# Designing a nanobody against a DUF59 domain-containing protein

The target was a DUF59 domain-containing protein: MSTEEEIRNVLKQCYDPEIPVNIVDLGLVYGIEVKDKKVQVKMTLTAPGCPLAGFIVKDVEKKLKAIPGVDEADVQLVWDPPWSPDRMSDNAKKTLGFTR

The starting nanobody, numbered sequentially along its chain, was: QVQLQESGGGLVQPGSSLRLSCAASGFTSEYYADHWVRQAPGKGPEWVSVISWGNGNINYATSVKGRFSISRDNPSKTLYLQMNSLRPEDSAVYYCARLDFYRDSSGRWYMEHYRGQGTQVTVSS

Here is the predicted structure of the unmutated complex.
Amino acid sequence: MSTEEEIRNVLKQCYDPEIPVNIVDLGLVYGIEVKDKKVQVKMTLTAPGCPLAGFIVKDVEKKLKAIPGVDEADVQLVWDPPWSPDRMSDNAKKTLGFTR
Amino acid sequence: QVQLQESGGGLVQPGSSLRLSCAASGFTSEYYADHWVRQAPGKGPEWVSVISWGNGNINYATSVKGRFSISRDNPSKTLYLQMNSLRPEDSAVYYCARLDFYRDSSGRWYMEHYRGQGTQVTVSS
Repeated sequence: MSTEEEIRNVLKQCYDPEIPVNIVDLGLVYGIEVKDKKVQVKMTLTAPGCPLAGFIVKDVEKKLKAIPGVDEADVQLVWDPPWSPDRMSDNAKKTLGFTR
Repeated sequence: QVQLQESGGGLVQPGSSLRLSCAASGFTSEYYADHWVRQAPGKGPEWVSVISWGNGNINYATSVKGRFSISRDNPSKTLYLQMNSLRPEDSAVYYCARLDFYRDSSGRWYMEHYRGQGTQVTVSS
């Protein structure tokens, strides 16, 4: 089944345009659920008052709805567990200076 | 109060060089990534280059790799972008930016990003 893998690959194309790391590598995606033709993505932001939250959520929903076979996409912002640098991929940590 | 202030933009001919500067003040975090973002009229922002604190890890967008060089002078808290072999498609407002990581007293991590007001670079015959 490649549907979840396809969704994750699309999410790797989602950025805050001013952050040089996609939301998957940054560790913001907490879960992906696919049921029938609906995709639900649970994700966080590092600050609840982030002014770019609406842009990021809408960009994710737009890109997910563009996948053939996806009728609905819903992004759920969650704040628990809190984000931490440990959630970043090794490449993201290297890019942002968290590794030697 | 945190500030990022860009300078060094201007009007130049294709093939010319420019050096942009960005003065940073008021930041206290030891964990951050400084980067340049540019935005041409009618287009979305495009990141250009990044340099991380501590190890100086450097990356470039493919469109500028080999022509642009990012650097930082830590004593003066100044970020630079050396732009060589400029092309008309490099014309944009260039923003200095910082992705800042810090930890509050409860141990919770935060990631905040900051951007300056920009400096205009125009490359035309």

All structures and effects on binding described here were computed, and none was tested by experiment.

Step 1. The nanobody substitution H35N, in CDR1, ranked about the same as the start. Histidine had hydrogen-bonded to the backbone of target E18, whereas asparagine found no lasting partner, and binder Y31 also lost contact with target F98. The hydrogen bond therefore seemed dispensable, though H35 was retained.

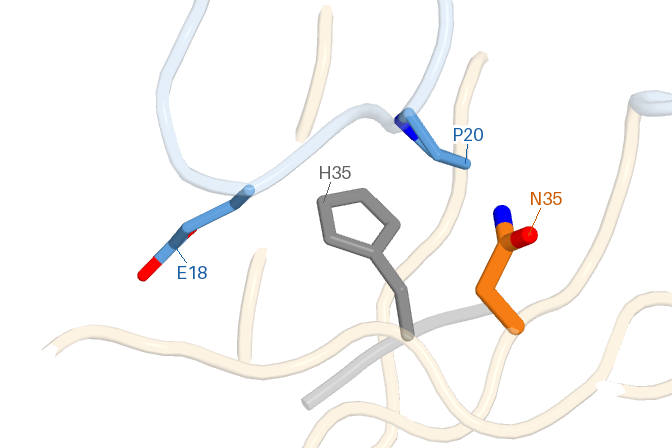
H35N beside target E18 and P20, with the old side chain gray, the new one orange and target residues blue. In every panel, a dashed line is a polar contact in that particular model; the text counts only contacts that most of the models share.

Step 2. H113K, in CDR3, was predicted to stabilize the complex. Histidine had only grazed target E18 and I19, but lysine formed salt bridges with D16 and E18 and lay against I19. A positive charge beside this acidic loop probably outweighed some packing lost elsewhere. The variant became the best design so far.

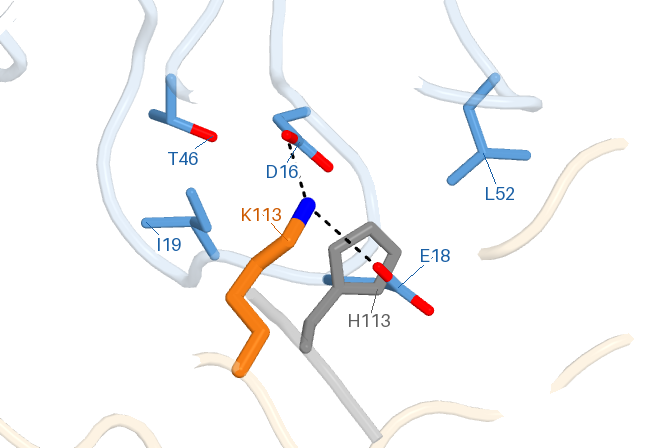
H113K with target D16, E18 and I19.

Step 3. W109L, in CDR3, was predicted to be tolerated, leaving the ranking essentially unchanged. Leucine kept tryptophan's contacts with target P85 and F98 but lost D86, suggesting that a smaller hydrophobic side chain could cover this patch. It was not carried forward.

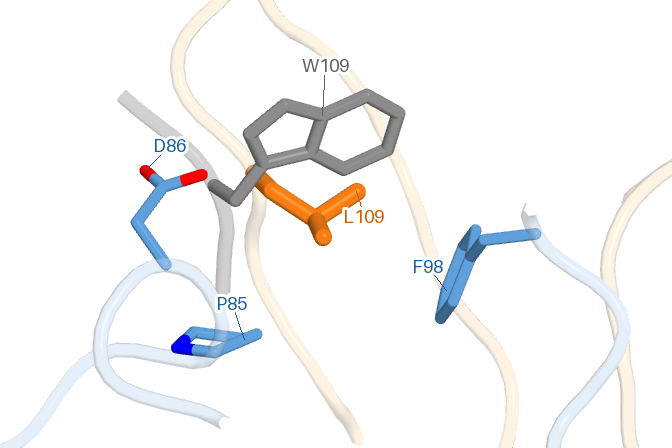
W109L with target P85, D86 and F98.

Step 4. Pairing S105P with W109L in CDR3 also made no clear difference. Neither serine nor proline at 105 engaged the target consistently, and this time leucine reached target P85, D86 and F98, just as tryptophan had. Neither substitution was kept.

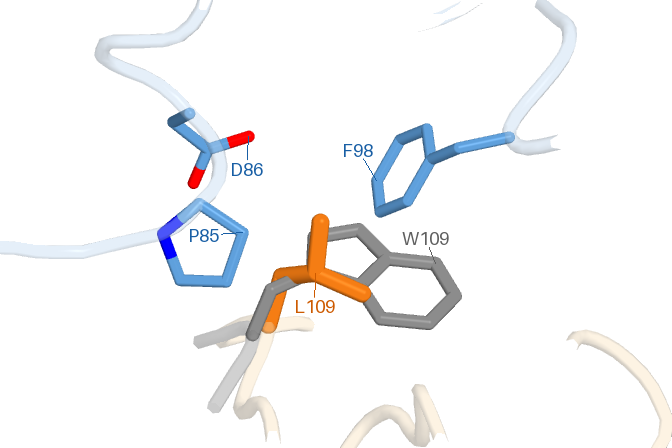
W109L near target P85, D86 and F98.

Step 5. S52Y and G54D, both in CDR2, ranked far worse and were discarded. S52 had rested against target L96, while G54 had no regular partner. The variant could not be placed reliably on the target. Tyrosine may have crowded the interface, or aspartate may have disturbed a loop that relied on glycine's flexibility.

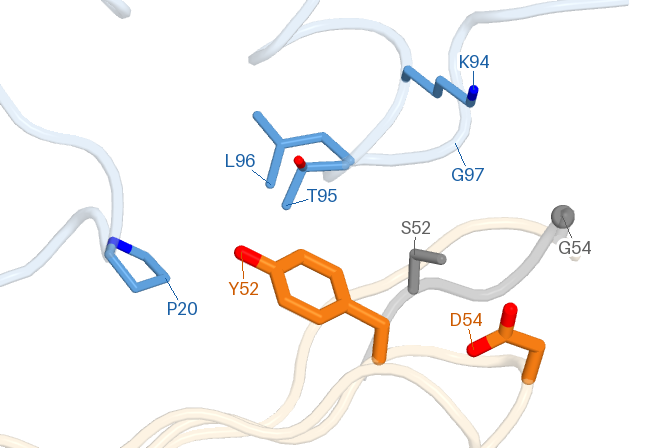
S52Y and G54D with target P20 and K94 through G97.

Step 6. The CDR3 pair W109M and M111F was predicted to bind more weakly and was dropped. M109 still touched target P85 and F98, but not D86. At 111, methionine had met target T46 and W83, whereas phenylalanine met I19, W83, P85 and M88. Binder K113 gained a hydrogen bond to T46. These contacts did not readily explain the decline.

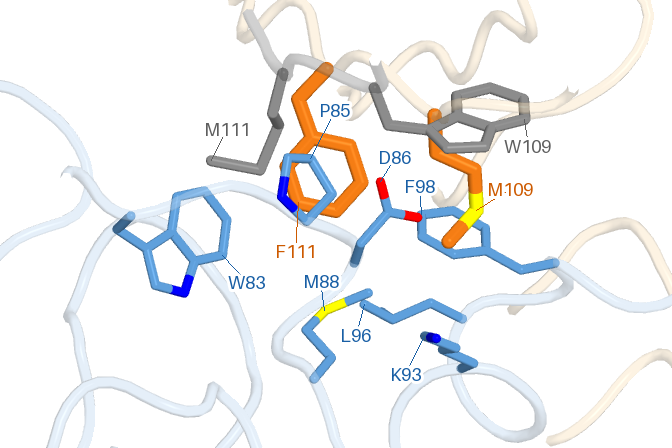
M111F and W109M with target W83, P85, M88 and F98.

Step 7. N57T in CDR2 with Y110F in CDR3 ranked better, and both were carried forward. Position 57 traded a hydrogen bond to the backbone of target K94 for packing against T95, which threonine's methyl group may have helped. Either ring at 110 only brushed target P85, and binder Y31 gained contact with target R100. Neither substitution could be credited alone.

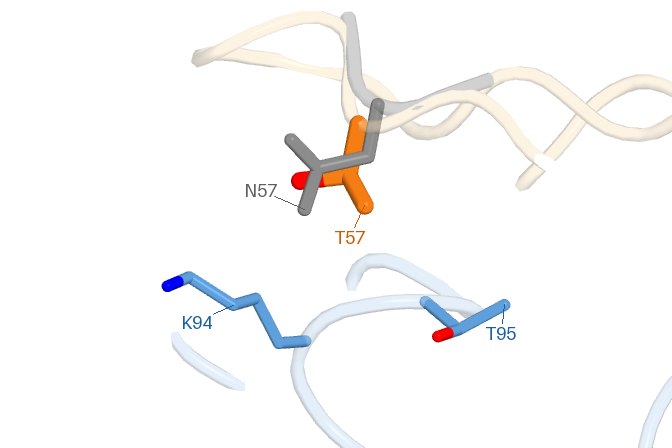
N57T with target K94 and T95.

Step 8. L99N and M111G, in CDR3, were predicted to be severely damaging and were rejected. Leucine had nestled against target I19 and L96, and methionine against T46 and W83. No dependable arrangement of the complex emerged, plausibly because a polar amide and a missing side chain together stripped away central hydrophobic packing.

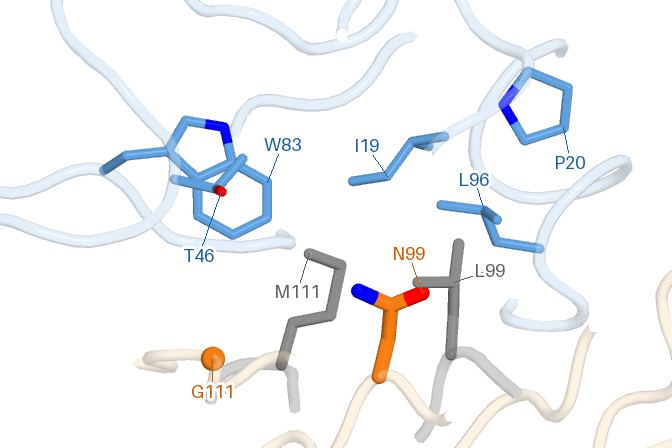
L99N and M111G with target I19, T46, W83 and L96.

Step 9. W53V in CDR2, combined with W109L, ranked worse and was set aside. Position 53 had no persistent target contact before or after, and 109 kept target P85 and F98. Among other shifts, binder W47 lost a backbone hydrogen bond with target P17. Since W109L had been tolerated earlier, an indirect effect of W53V was plausible but unproven.

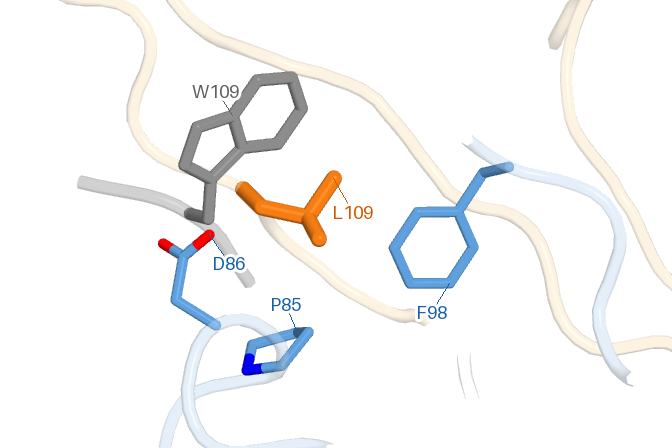
W109L alongside target P85, D86 and F98.

Step 10. S52Q was predicted to destabilize the complex, so serine stayed. It had sat lightly against target K94 through G97. Glutamine pressed on G97, while binder T57 lost target T95 and binder W47 lost target Y15. The longer side chain may have nudged the surfaces out of alignment.

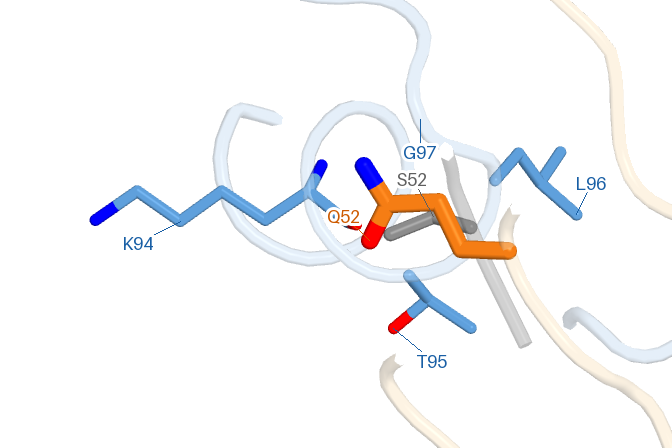
S52Q with target K94, T95, L96 and G97.

Step 11. S52Q together with K113T ranked far worse and was not kept. The modeled complex was too uncertain to assign contacts, but short, neutral threonine could not reproduce lysine's salt bridges to target D16 and E18. As S52Q alone had cost less, losing that charge probably deepened the decline.

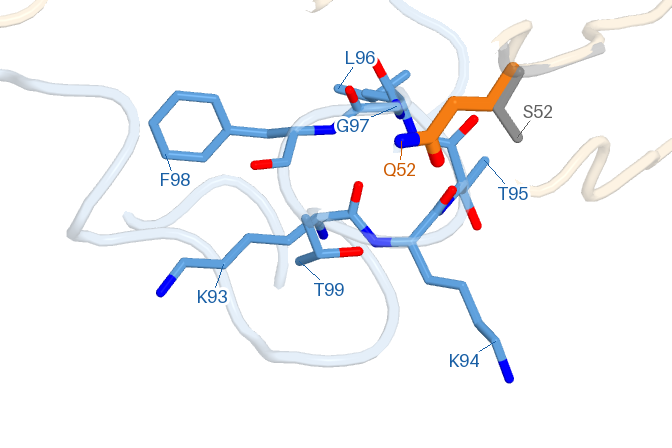
S52Q laid onto the earlier design's pose, with target K93 through T99.

Step 12. The CDR2 substitutions V50H and W53E were predicted to bind worse as a pair and were dropped. Valine had touched target P20, whereas histidine leaned on T95 and hydrogen-bonded to its backbone. Position 53 still had no steady partner. Binder W47 lost target Y15 and P17, and such losses may have outweighed new CDR3 packing.

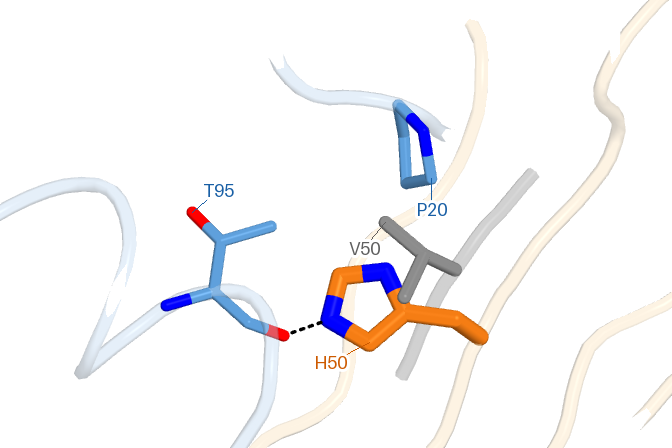
V50H with target P20 and T95.

Step 13. A33S, in CDR1, was predicted to bind more tightly and became the best design so far. Serine preserved alanine's packing against target L96 and hydrogen-bonded to that residue's backbone through both its hydroxyl and its own backbone. Neighboring Y32 gained a backbone hydrogen bond with target G97. This pairing apparently outweighed contacts lost elsewhere, including the bond from binder H35 to target E18.

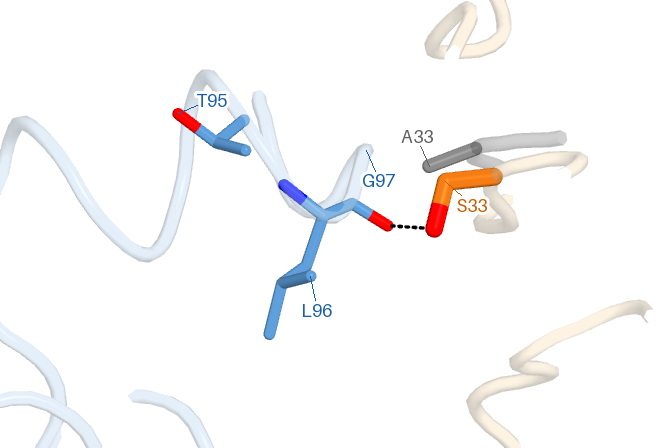
A33S with target T95, L96 and G97.

Step 14. S52E with M111Y was predicted to destabilize the complex greatly, and neither was retained. S52 had hydrogen-bonded to the backbone of target K94, while M111 had bonded through its backbone to T46 and packed against T46 and W83. The variant had no trustworthy placement, and either bulkier side chain could have been too much for its site.

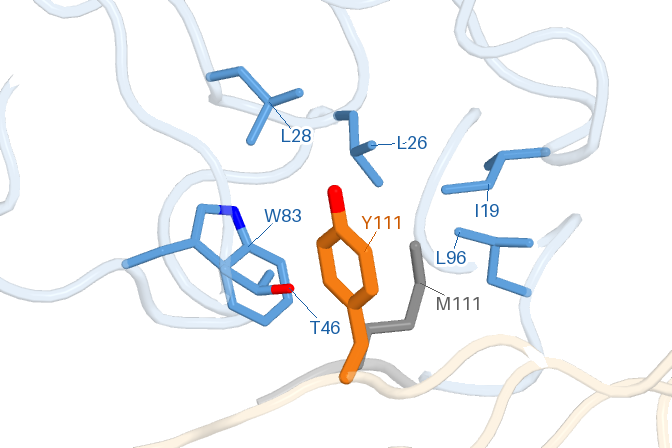
M111Y with target I19, L26, T46, W83 and L96.

Step 15. Y31V, in CDR1, ranked worse, so tyrosine remained. Its ring had spanned target F98 and R100, but valine reached only F98. The backbone bond between binder Y32 and target G97 also disappeared, suggesting that the broad aromatic side chain helped seat CDR1 against the target's tail.

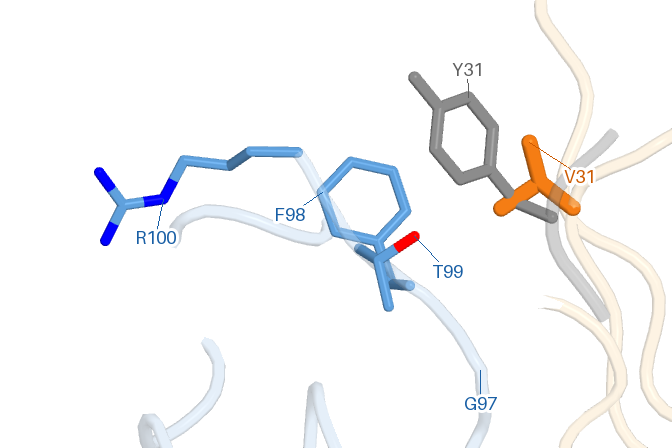
Y31V with target G97, F98, T99 and R100.

Step 16. F110Y and K113R together ranked level with the best design so far and were not adopted. Both rings at 110 lay against target A47 and P48. Arginine lost lysine's contact with target I19 but preserved the salt bridges to D16 and E18, consistent with charge being the main requirement there.

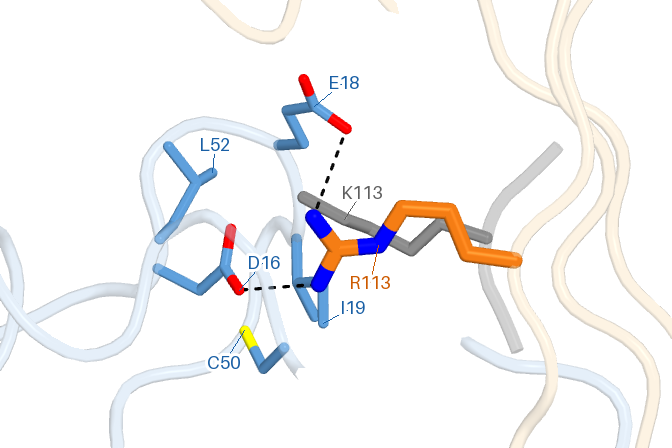
K113R with target D16, E18 and I19.

Step 17. T57Q was predicted to be tolerated without advantage, and threonine stayed. By then it only skimmed target K94 and T95, whereas glutamine packed against K94 and hydrogen-bonded to T95. The contacts did not explain why this closer engagement brought no gain.

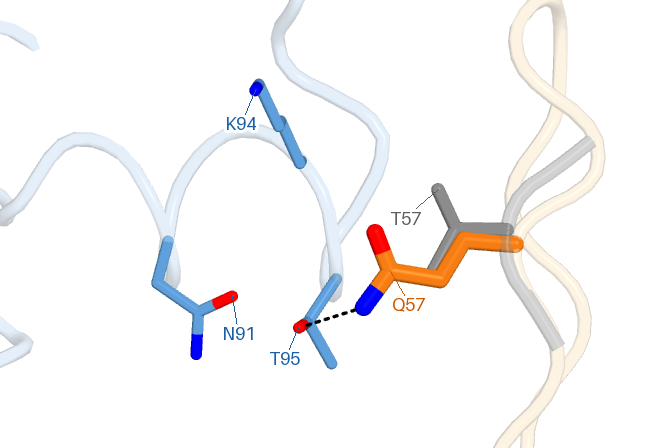
T57Q with target N91, K94 and T95.

The best design overall carried A33S, N57T, Y110F and H113K. It ranked far better than the start, with moderate confidence in its predicted interface.

Its sequence was: QVQLQESGGGLVQPGSSLRLSCAASGFTSEYYSDHWVRQAPGKGPEWVSVISWGNGTINYATSVKGRFSISRDNPSKTLYLQMNSLRPEDSAVYYCARLDFYRDSSGRWFMEKYRGQGTQVTVSS

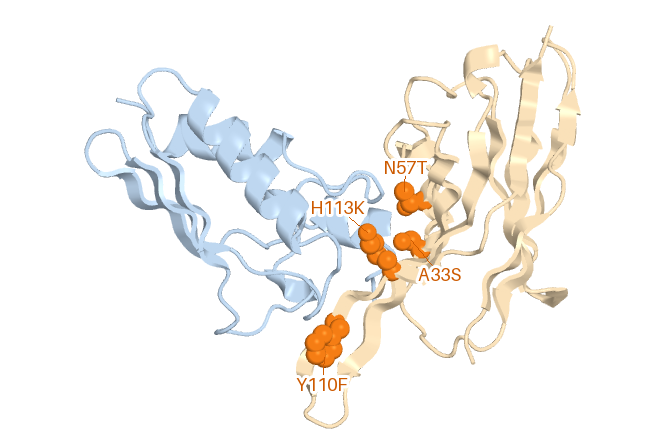
The final complex, with the target pale blue, the binder pale orange and side chains that differ from the start as orange spheres.

Against this target, the predictions favored a long, positively charged side chain at binder position 113, facing target D16 and E18, with framework R115 also pairing with E18. In CDR1 they favored serine at 33 to bond with the backbone of target L96, and tyrosine at 31 to span F98 and R100.

Hydrophobic binder residues supplied much of the remaining modeled interface. W47 covered target P20, L99 met I19 and L96, F101 sat among W83, P85, M88, L96 and F98, and M111 lay against T46 and W83. There was latitude for leucine at 109, either phenylalanine or tyrosine at 110, and glutamine at 57.

The predictions argued against enlarging S52, shrinking Y31 to valine or removing the charge at 113. Variants that replaced V50, W53, L99 or M111 also ranked worse, though always alongside another substitution, so the case for keeping each of those was less certain.